# Changing a minibinder against UPF0102 protein CJ255_10935

The target is UPF0102 protein CJ255_10935 from Chloroflexota.

Target sequence: MSGANTPLARRNLGLCGEAAAAAHLRRAGWHIIARNWRCSVGEIDLIAQRGGLLAFVEVRTRRAGMLQGPSPEESITPTKARRLVTLAYSYLEAAAIPPDSLWRIDLIAVELDYSGRVVRLTQIEHAVEGET

Starting binder: MTEAEFERLAREVREAVAAGKIPRELPAKEPSSERRGKGGRERIYHYTKEESLALNLPFVERQLRQ

Structure prediction before any mutation:
Amino acid sequence: MSGANTPLARRNLGLCGEAAAAAHLRRAGWHIIARNWRCSVGEIDLIAQRGGLLAFVEVRTRRAGMLQGPSPEESITPTKARRLVTLAYSYLEAAAIPPDSLWRIDLIAVELDYSGRVVRLTQIEHAVEGET
Amino acid sequence: MTEAEFERLAREVREAVAAGKIPRELPAKEPSSERRGKGGRERIYHYTKEESLALNLPFVERQLRQ
């Protein structure tokens, strides 16, 4: 009867977290340029701009109350980090962003309670070392 | 999330909007804590119920359009 572990249920949780992260960023003055921007090598969860800074944002969503889940920083493997950098450069090329523009890669971890409310959000600015 | 979880969330959001508790434009949230790390800054935000529902509103609206 429960669909809690179905693929649809997981996608909905992630979409909830992404929307919450976008709303959080908008409240902080960011303009959301794209959600789930795709190219041949993958997708970027959120792309946002504030002033002269462009942020590529990886969003992680989990239920609150999971004991000692990995920190957002510990969740990004070197392989994932390289993929995020590749995706960032793919966007920069596709959108013809000037090569001297400031950009960074951030991680936002969203913790939801059992009803889907955001209880905690952690933003790691410059979570992946890249060329900026 | 399950359909039942979504329906509860949507009800809470709808009730909060009807009660005037979540305007669409809210001021920036101040972090509860922040810490400088290796290459950047970690900021942690704790949300009250009403603040949380404001973050959920766009998701609920998008899901109901589909």

Every structure and binding outcome here is computed rather than measured.

## Step 1: Gly40Ala, Ser52Val and Leu53Phe

With Gly40Ala, Ser52Val and Leu53Phe installed, the binder is predicted to be far inferior to the start, which remains the working design. In the binder's second helix, Ser52 hydrogen-bonds to the backbone of target Val118. Valine has no hydroxyl and loses that bond, while binder Lys49 leaves target Arg117. These losses may matter, but no single change can be blamed.

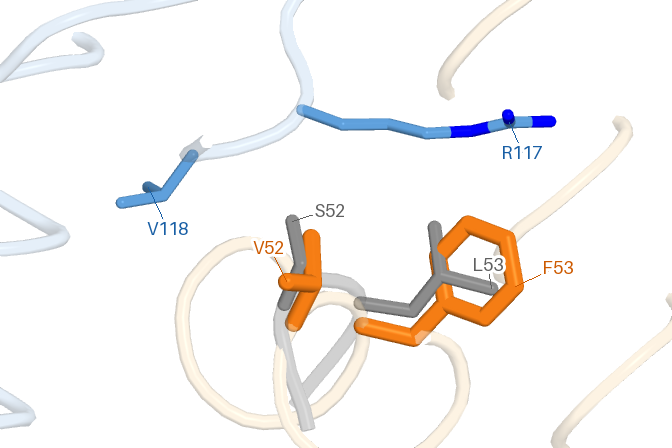
Ser52Val and Leu53Phe beside target Arg117 and Val118, with old side chains gray, new ones orange and target residues blue. The close-ups each come from a single predicted structure, whose polar contacts are dashed; the text counts only contacts that most of the models share.

## Step 2: Arg62Glu

Arg62Glu is expected to leave the binder about as potent as the working design, and is not kept. This second-helix change turns a like-charge pairing with target Arg35 into a salt bridge, while binder Thr2 loses target Ala4. Water may screen these charges enough to make the pairing unimportant.

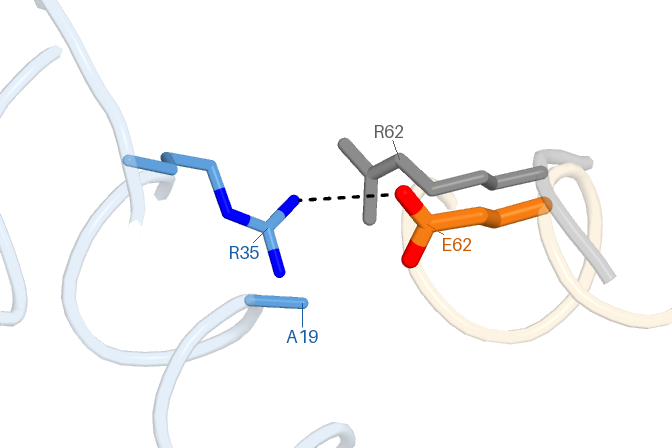
Arg62Glu near target Ala19 and Arg35.

## Step 3: Arg43Glu and Phe59Leu

The prediction for Arg43Glu with Phe59Leu is a large setback. Binder strand residue Arg43 forms a salt bridge with target Glu125, and second-helix Phe59 covers target Leu15, Cys16 and Ala19. The variant cannot be placed reliably, so charge repulsion and reduced hydrophobic coverage are only possible explanations.

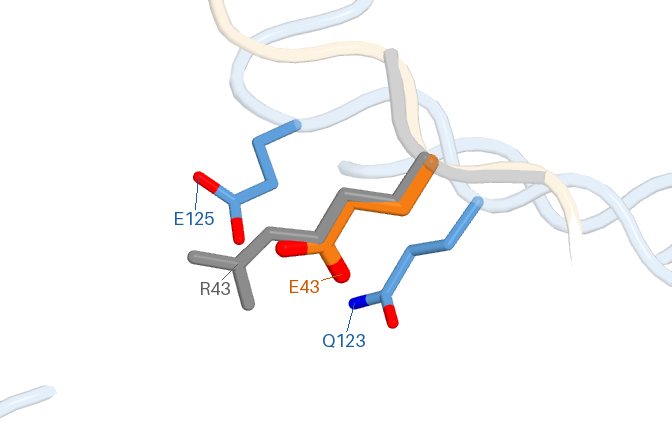
Arg43Glu with target Gln123 and Glu125.

## Step 4: Phe59Gln

With Phe59Gln alone, the modelled binder is inferior. Glutamine keeps target Ala19 but loses Leu15 and Cys16, and binder Asn56 loses its hydrogen bond to target Gly116. This nonpolar patch of target helix probably suits a broad ring better than a flexible amide.

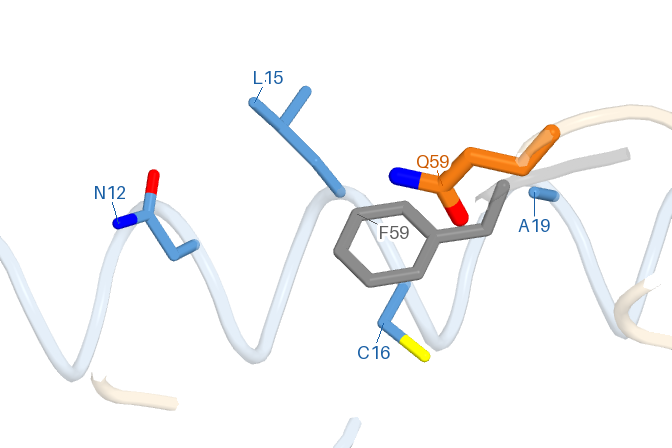
Phe59Gln facing target Leu15, Cys16 and Ala19.

## Step 5: Gly39Asn

Gly39Asn leaves predicted potency about equal, so the working design stands. Both glycine and asparagine in this binder loop only graze target Glu125 and His126, and a faint new contact with target Ala127 apparently adds little.

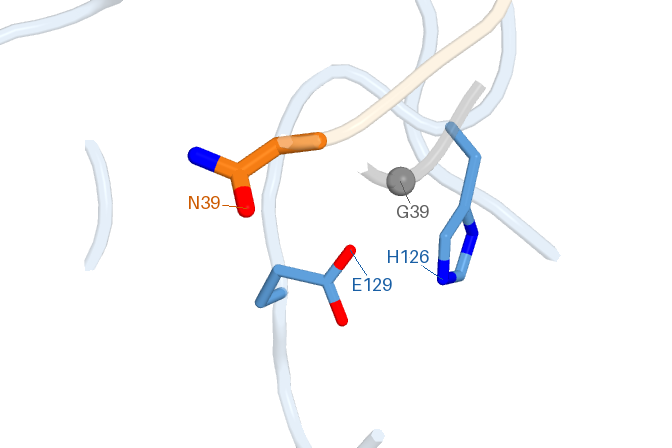
Gly39Asn near target His126 and Glu129.

## Step 6: Leu9Phe, Arg41Gln and Tyr45Met

Leu9Phe, Arg41Gln and Tyr45Met amount to a large computed setback, with no dependable binding arrangement. In the working design, first-helix Leu9 touches target Gly116, while strand residues Arg41 and Tyr45 pair backbones with target Glu125 and Leu121, respectively. Tyr45 also rests against target His24 and Leu121, where flexible methionine may be a poor substitute for a ring.

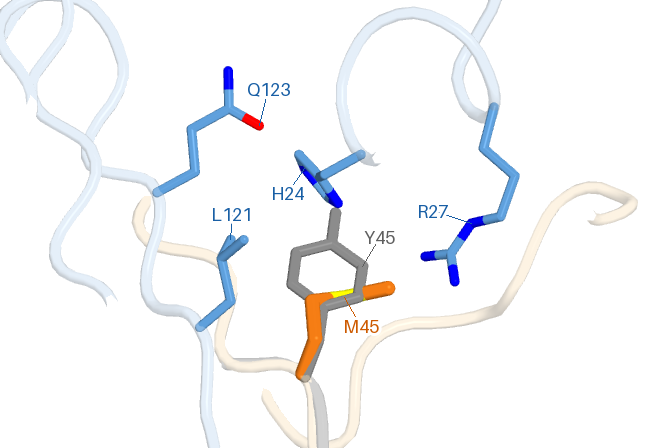
Tyr45Met among target His24, Arg27, Leu121 and Gln123.

## Step 7: Leu9His and Arg41Gln

With Leu9His and Arg41Gln installed, the binder is predicted to be equivalent, and neither is kept. Binder His9 hydrogen-bonds to the backbones of target Ser115 and Gly116, though binder Leu53 loses target Arg117. Binder Gln41 preserves the strand pairing, which needs only backbone atoms. Its tolerance here points to Tyr45Met or Leu9Phe as the trouble in step 6.

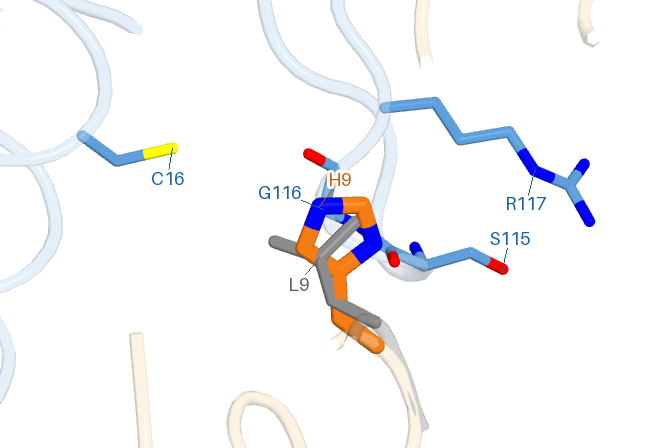
Leu9His beside target Ser115, Gly116 and Arg117.

## Step 8: Gly39Tyr and Ser52Val

Gly39Tyr and Ser52Val are expected to render the binder less potent. The tyrosine reaches target Ala127, but the valine again forfeits the hydrogen bond to target Val118, and contacts around the binder's N-terminus rearrange. Ser52Val now features in two setbacks, which is suggestive without isolating it.

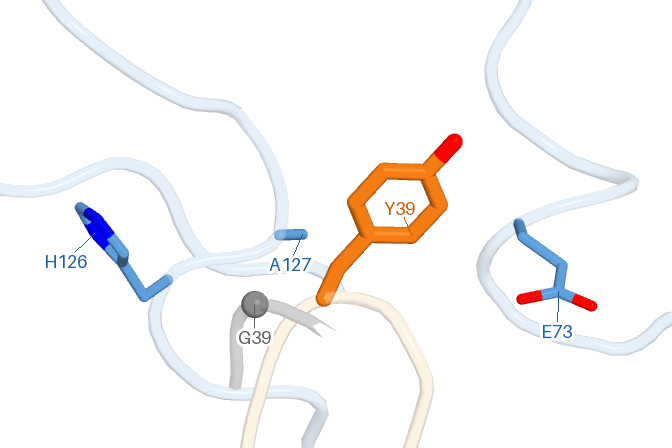
Gly39Tyr near target Glu73, His126 and Ala127, with the old binder overlaid on the new pose.

## Step 9: Glu12Pro, Ser52Thr and Phe59Leu

For Glu12Pro, Ser52Thr and Phe59Leu, the forecast is a large setback, without a trustworthy pose. Binder Glu12 only brushes target Arg117, but it lies in the first helix, which proline could disrupt. The other changes may disturb the fit against target Val118 and the Leu15 patch.

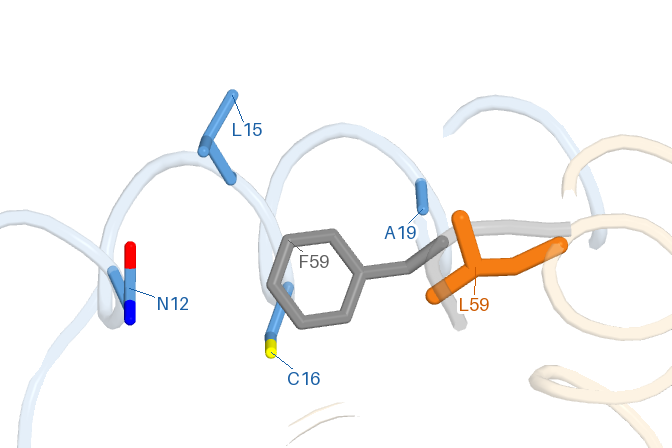
Phe59Leu with target Leu15, Cys16 and Ala19.

## Step 10: Met1Pro, Ile44Thr and Phe59Ile

Carrying Met1Pro, Ile44Thr and Phe59Ile, the binder is modelled as inferior. Its Pro1 still touches target Leu13 and Cys16, and strand residue Thr44 adds a hydrogen bond to target Thr122. However, binder Ile59 loses target Leu15 and Cys16, echoing step 4 and again suggesting that the ring matters.

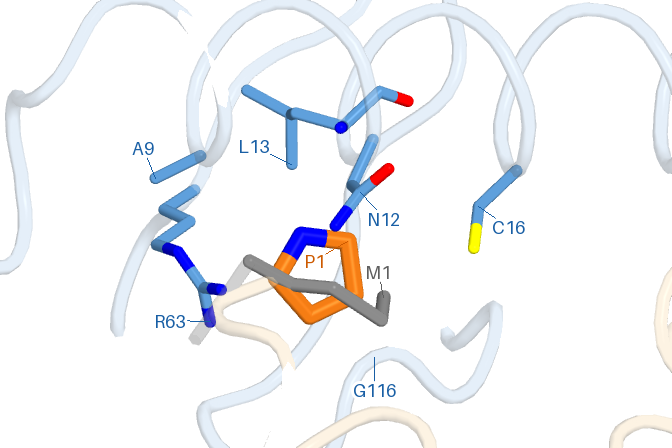
Met1Pro near target Ala9, Asn12, Leu13 and Cys16.

## Step 11: Met1Gln, Thr2Tyr and Lys49Trp

Met1Gln, Thr2Tyr and Lys49Trp lower the predicted potency. Binder Met1 lies against target Leu13 and Cys16, whereas glutamine finds no stable partner. The tyrosine only skims target Ala4, and the tryptophan keeps target Arg117. Binder Glu5 also loses its salt bridge to target Arg63, so a loosened N-terminus is a plausible cause.

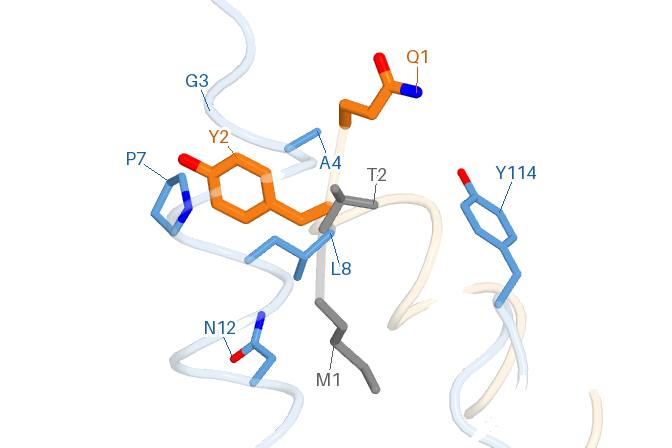
Met1Gln and Thr2Tyr near target Ala4, Asn12 and Tyr114, with the old binder overlaid on the new pose.

## Step 12: Leu26Pro and Gly39Asn

Leu26Pro with Gly39Asn is a predicted improvement, and becomes the working design. Binder Pro26 keeps the contact with target Arg27 and may stiffen its loop, while Asn39 now settles against target His126. The binder's N-terminus shifts from target Ala9 to Arg11, where binder Glu3 gains a salt bridge. Gly39Asn alone is neutral, so the gain probably needs the proline, alone or in combination.

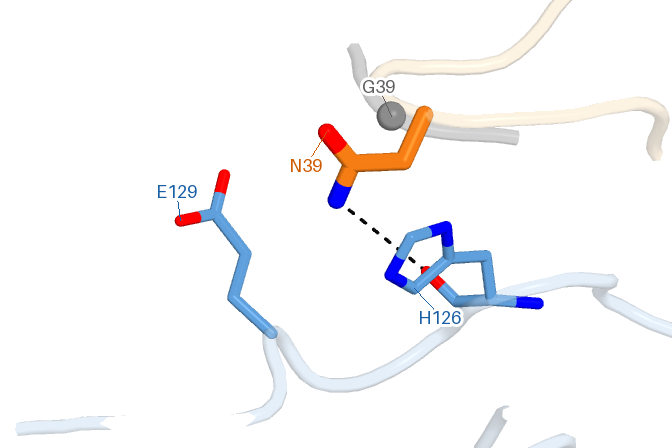
Gly39Asn beside target His126 and Glu129.

## Step 13: Glu42Gly, Ser52Asn and Gln63Tyr

With Glu42Gly, Ser52Asn and Gln63Tyr installed, the binder is expected to be far inferior, and its placement is uncertain. Glycine removes a side chain that touches target Ile124 and may loosen the binder's strand. Asparagine may crowd target Arg117 and Val118. Binder Gln63, in the second helix, has only marginal contact with target Arg10 to lose.

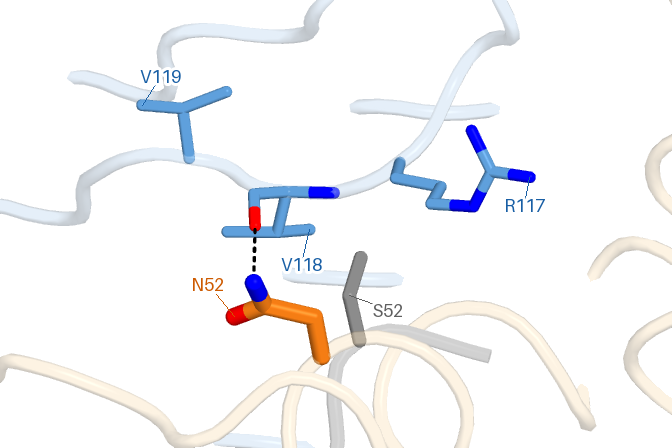
Ser52Asn with target Arg117, Val118 and Val119.

## Step 14: Met1Gln

Met1Gln renders the modelled binder far less potent than the working design. Methionine leans on target Arg11 and Leu13, but glutamine holds no lasting contact, and binder Glu3 loses its salt bridge. This isolated change suggests that a nonpolar side chain anchors the N-terminus.

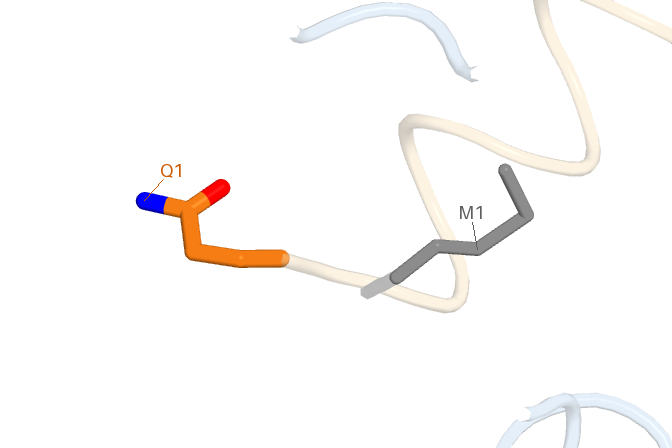
Met1Gln, with the old binder overlaid on the new pose and no target residue near enough to draw.

## Step 15: Tyr45Arg and Phe59Ser

Tyr45Arg and Phe59Ser bring a large predicted setback, leaving no reliable complex to inspect. The binder gives up one ring against target His24 and Leu121 and another against Leu15, Cys16 and Ala19. Neither charged arginine nor small serine is likely to replace that packing, though their effects cannot be separated.

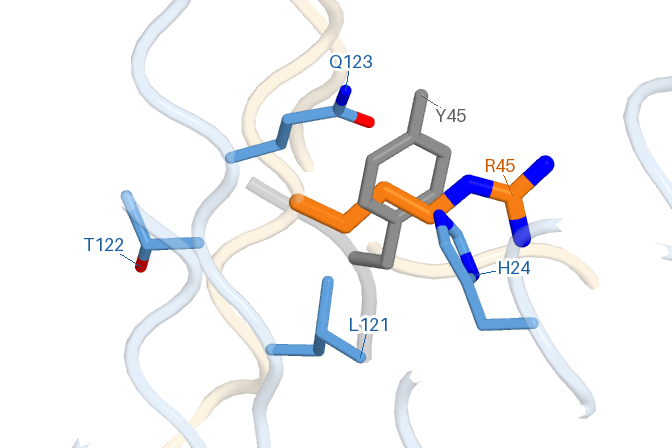
Tyr45Arg near target His24 and Leu121, with the variant overlaid on the earlier design's pose.

## Step 16: Asn56Thr

With Asn56Thr installed, the binder is predicted to be superior, and the change is carried forward. This second-helix position trades a hydrogen bond to the backbone of target Gly116 for contact with target Cys16, plausibly through threonine's methyl group. Binder Glu5 now bonds to that backbone instead and touches target Tyr114, while the N-terminus leaves target Arg11.

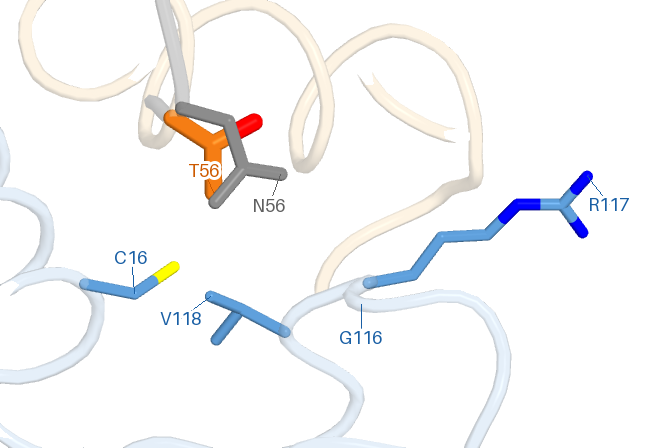
Asn56Thr among target Cys16, Gly116, Arg117 and Val118.

## Step 17: Glu12Leu, Ala28Asn and Glu42Pro

Glu12Leu, Ala28Asn and Glu42Pro are expected to make the binder far less potent. Leucine removes the salt bridge that binder Glu12 now makes with target Arg117. Proline, generally ill suited to strands, contacts target Glu73 instead of Ile124. Either could contribute, while binder loop position 28 remains peripheral.

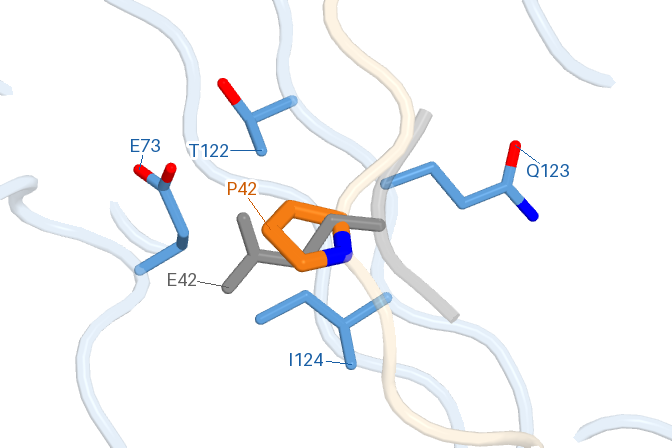
Glu42Pro near target Glu73, Thr122 and Ile124.

## Step 18: Glu30Lys, Thr56Gln and Phe59Tyr

The computed result for Glu30Lys, Thr56Gln and Phe59Tyr is an improvement, and all three are kept. Binder Gln56 gives up target Cys16, but hydrogen-bonds to the backbones of target Gly116 and Val118 and lies against Arg117, perhaps helped by its length. Binder Tyr59 covers target Leu15 and Cys16 and regains Ala19. Binder loop position 30 has no persistent contact either way. No change can take sole credit.

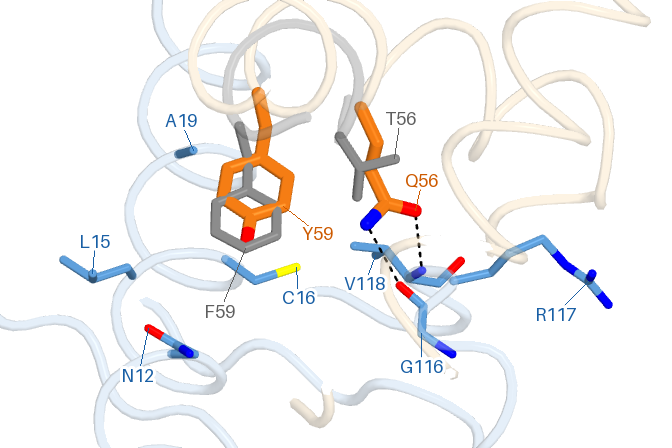
Thr56Gln and Phe59Tyr with target Leu15, Cys16, Ala19, Gly116 and Val118.

## What this target wants from a binder

Step 18 gives the best design, predicted to bind far better than the start. Relative to that start, it carries Leu26Pro, Glu30Lys, Gly39Asn, Asn56Gln and Phe59Tyr.

Final binder: MTEAEFERLAREVREAVAAGKIPREPPAKKPSSERRGKNGRERIYHYTKEESLALQLPYVERQLRQ

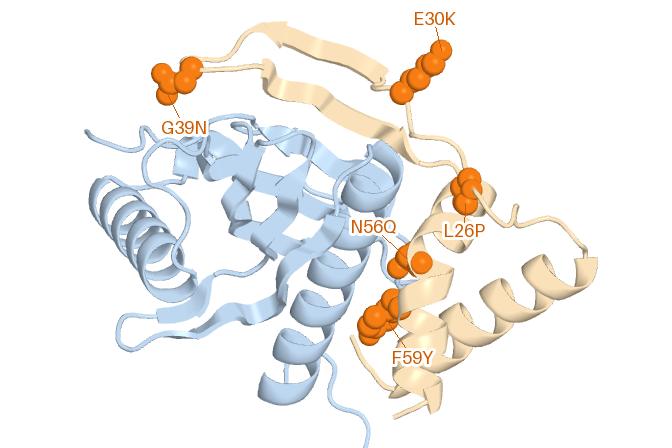
The final complex, with the target pale blue, the binder pale orange and side chains that differ from the start as orange spheres.

The predictions favor a binder strand, residues 41 to 47, that pairs backbones with target Val119 through Glu125. In the best design, its Tyr45 and Tyr47 meet target His24, and its Arg43 complements target Glu125.

In the binder's second helix, they favor an aromatic residue at 59 over target Leu15, Cys16 and Ala19, and apparently a small serine at 52, although that position is never changed alone. At 56, threonine improves on asparagine, and the best combination uses glutamine to reach the target's loop backbone. Elsewhere they favor nonpolar Met1 against target Leu13, and Pro26 together with Asn39 in the binder's loops.

The clearest thing to avoid is glutamine at binder position 1 or 59. Combined changes also argue, less directly, against removing either ring at 45 or 59, reversing the charge at 43, and placing proline at 12 or proline or glycine at 42. An added salt bridge or hydrogen bond does not by itself ensure better predicted binding.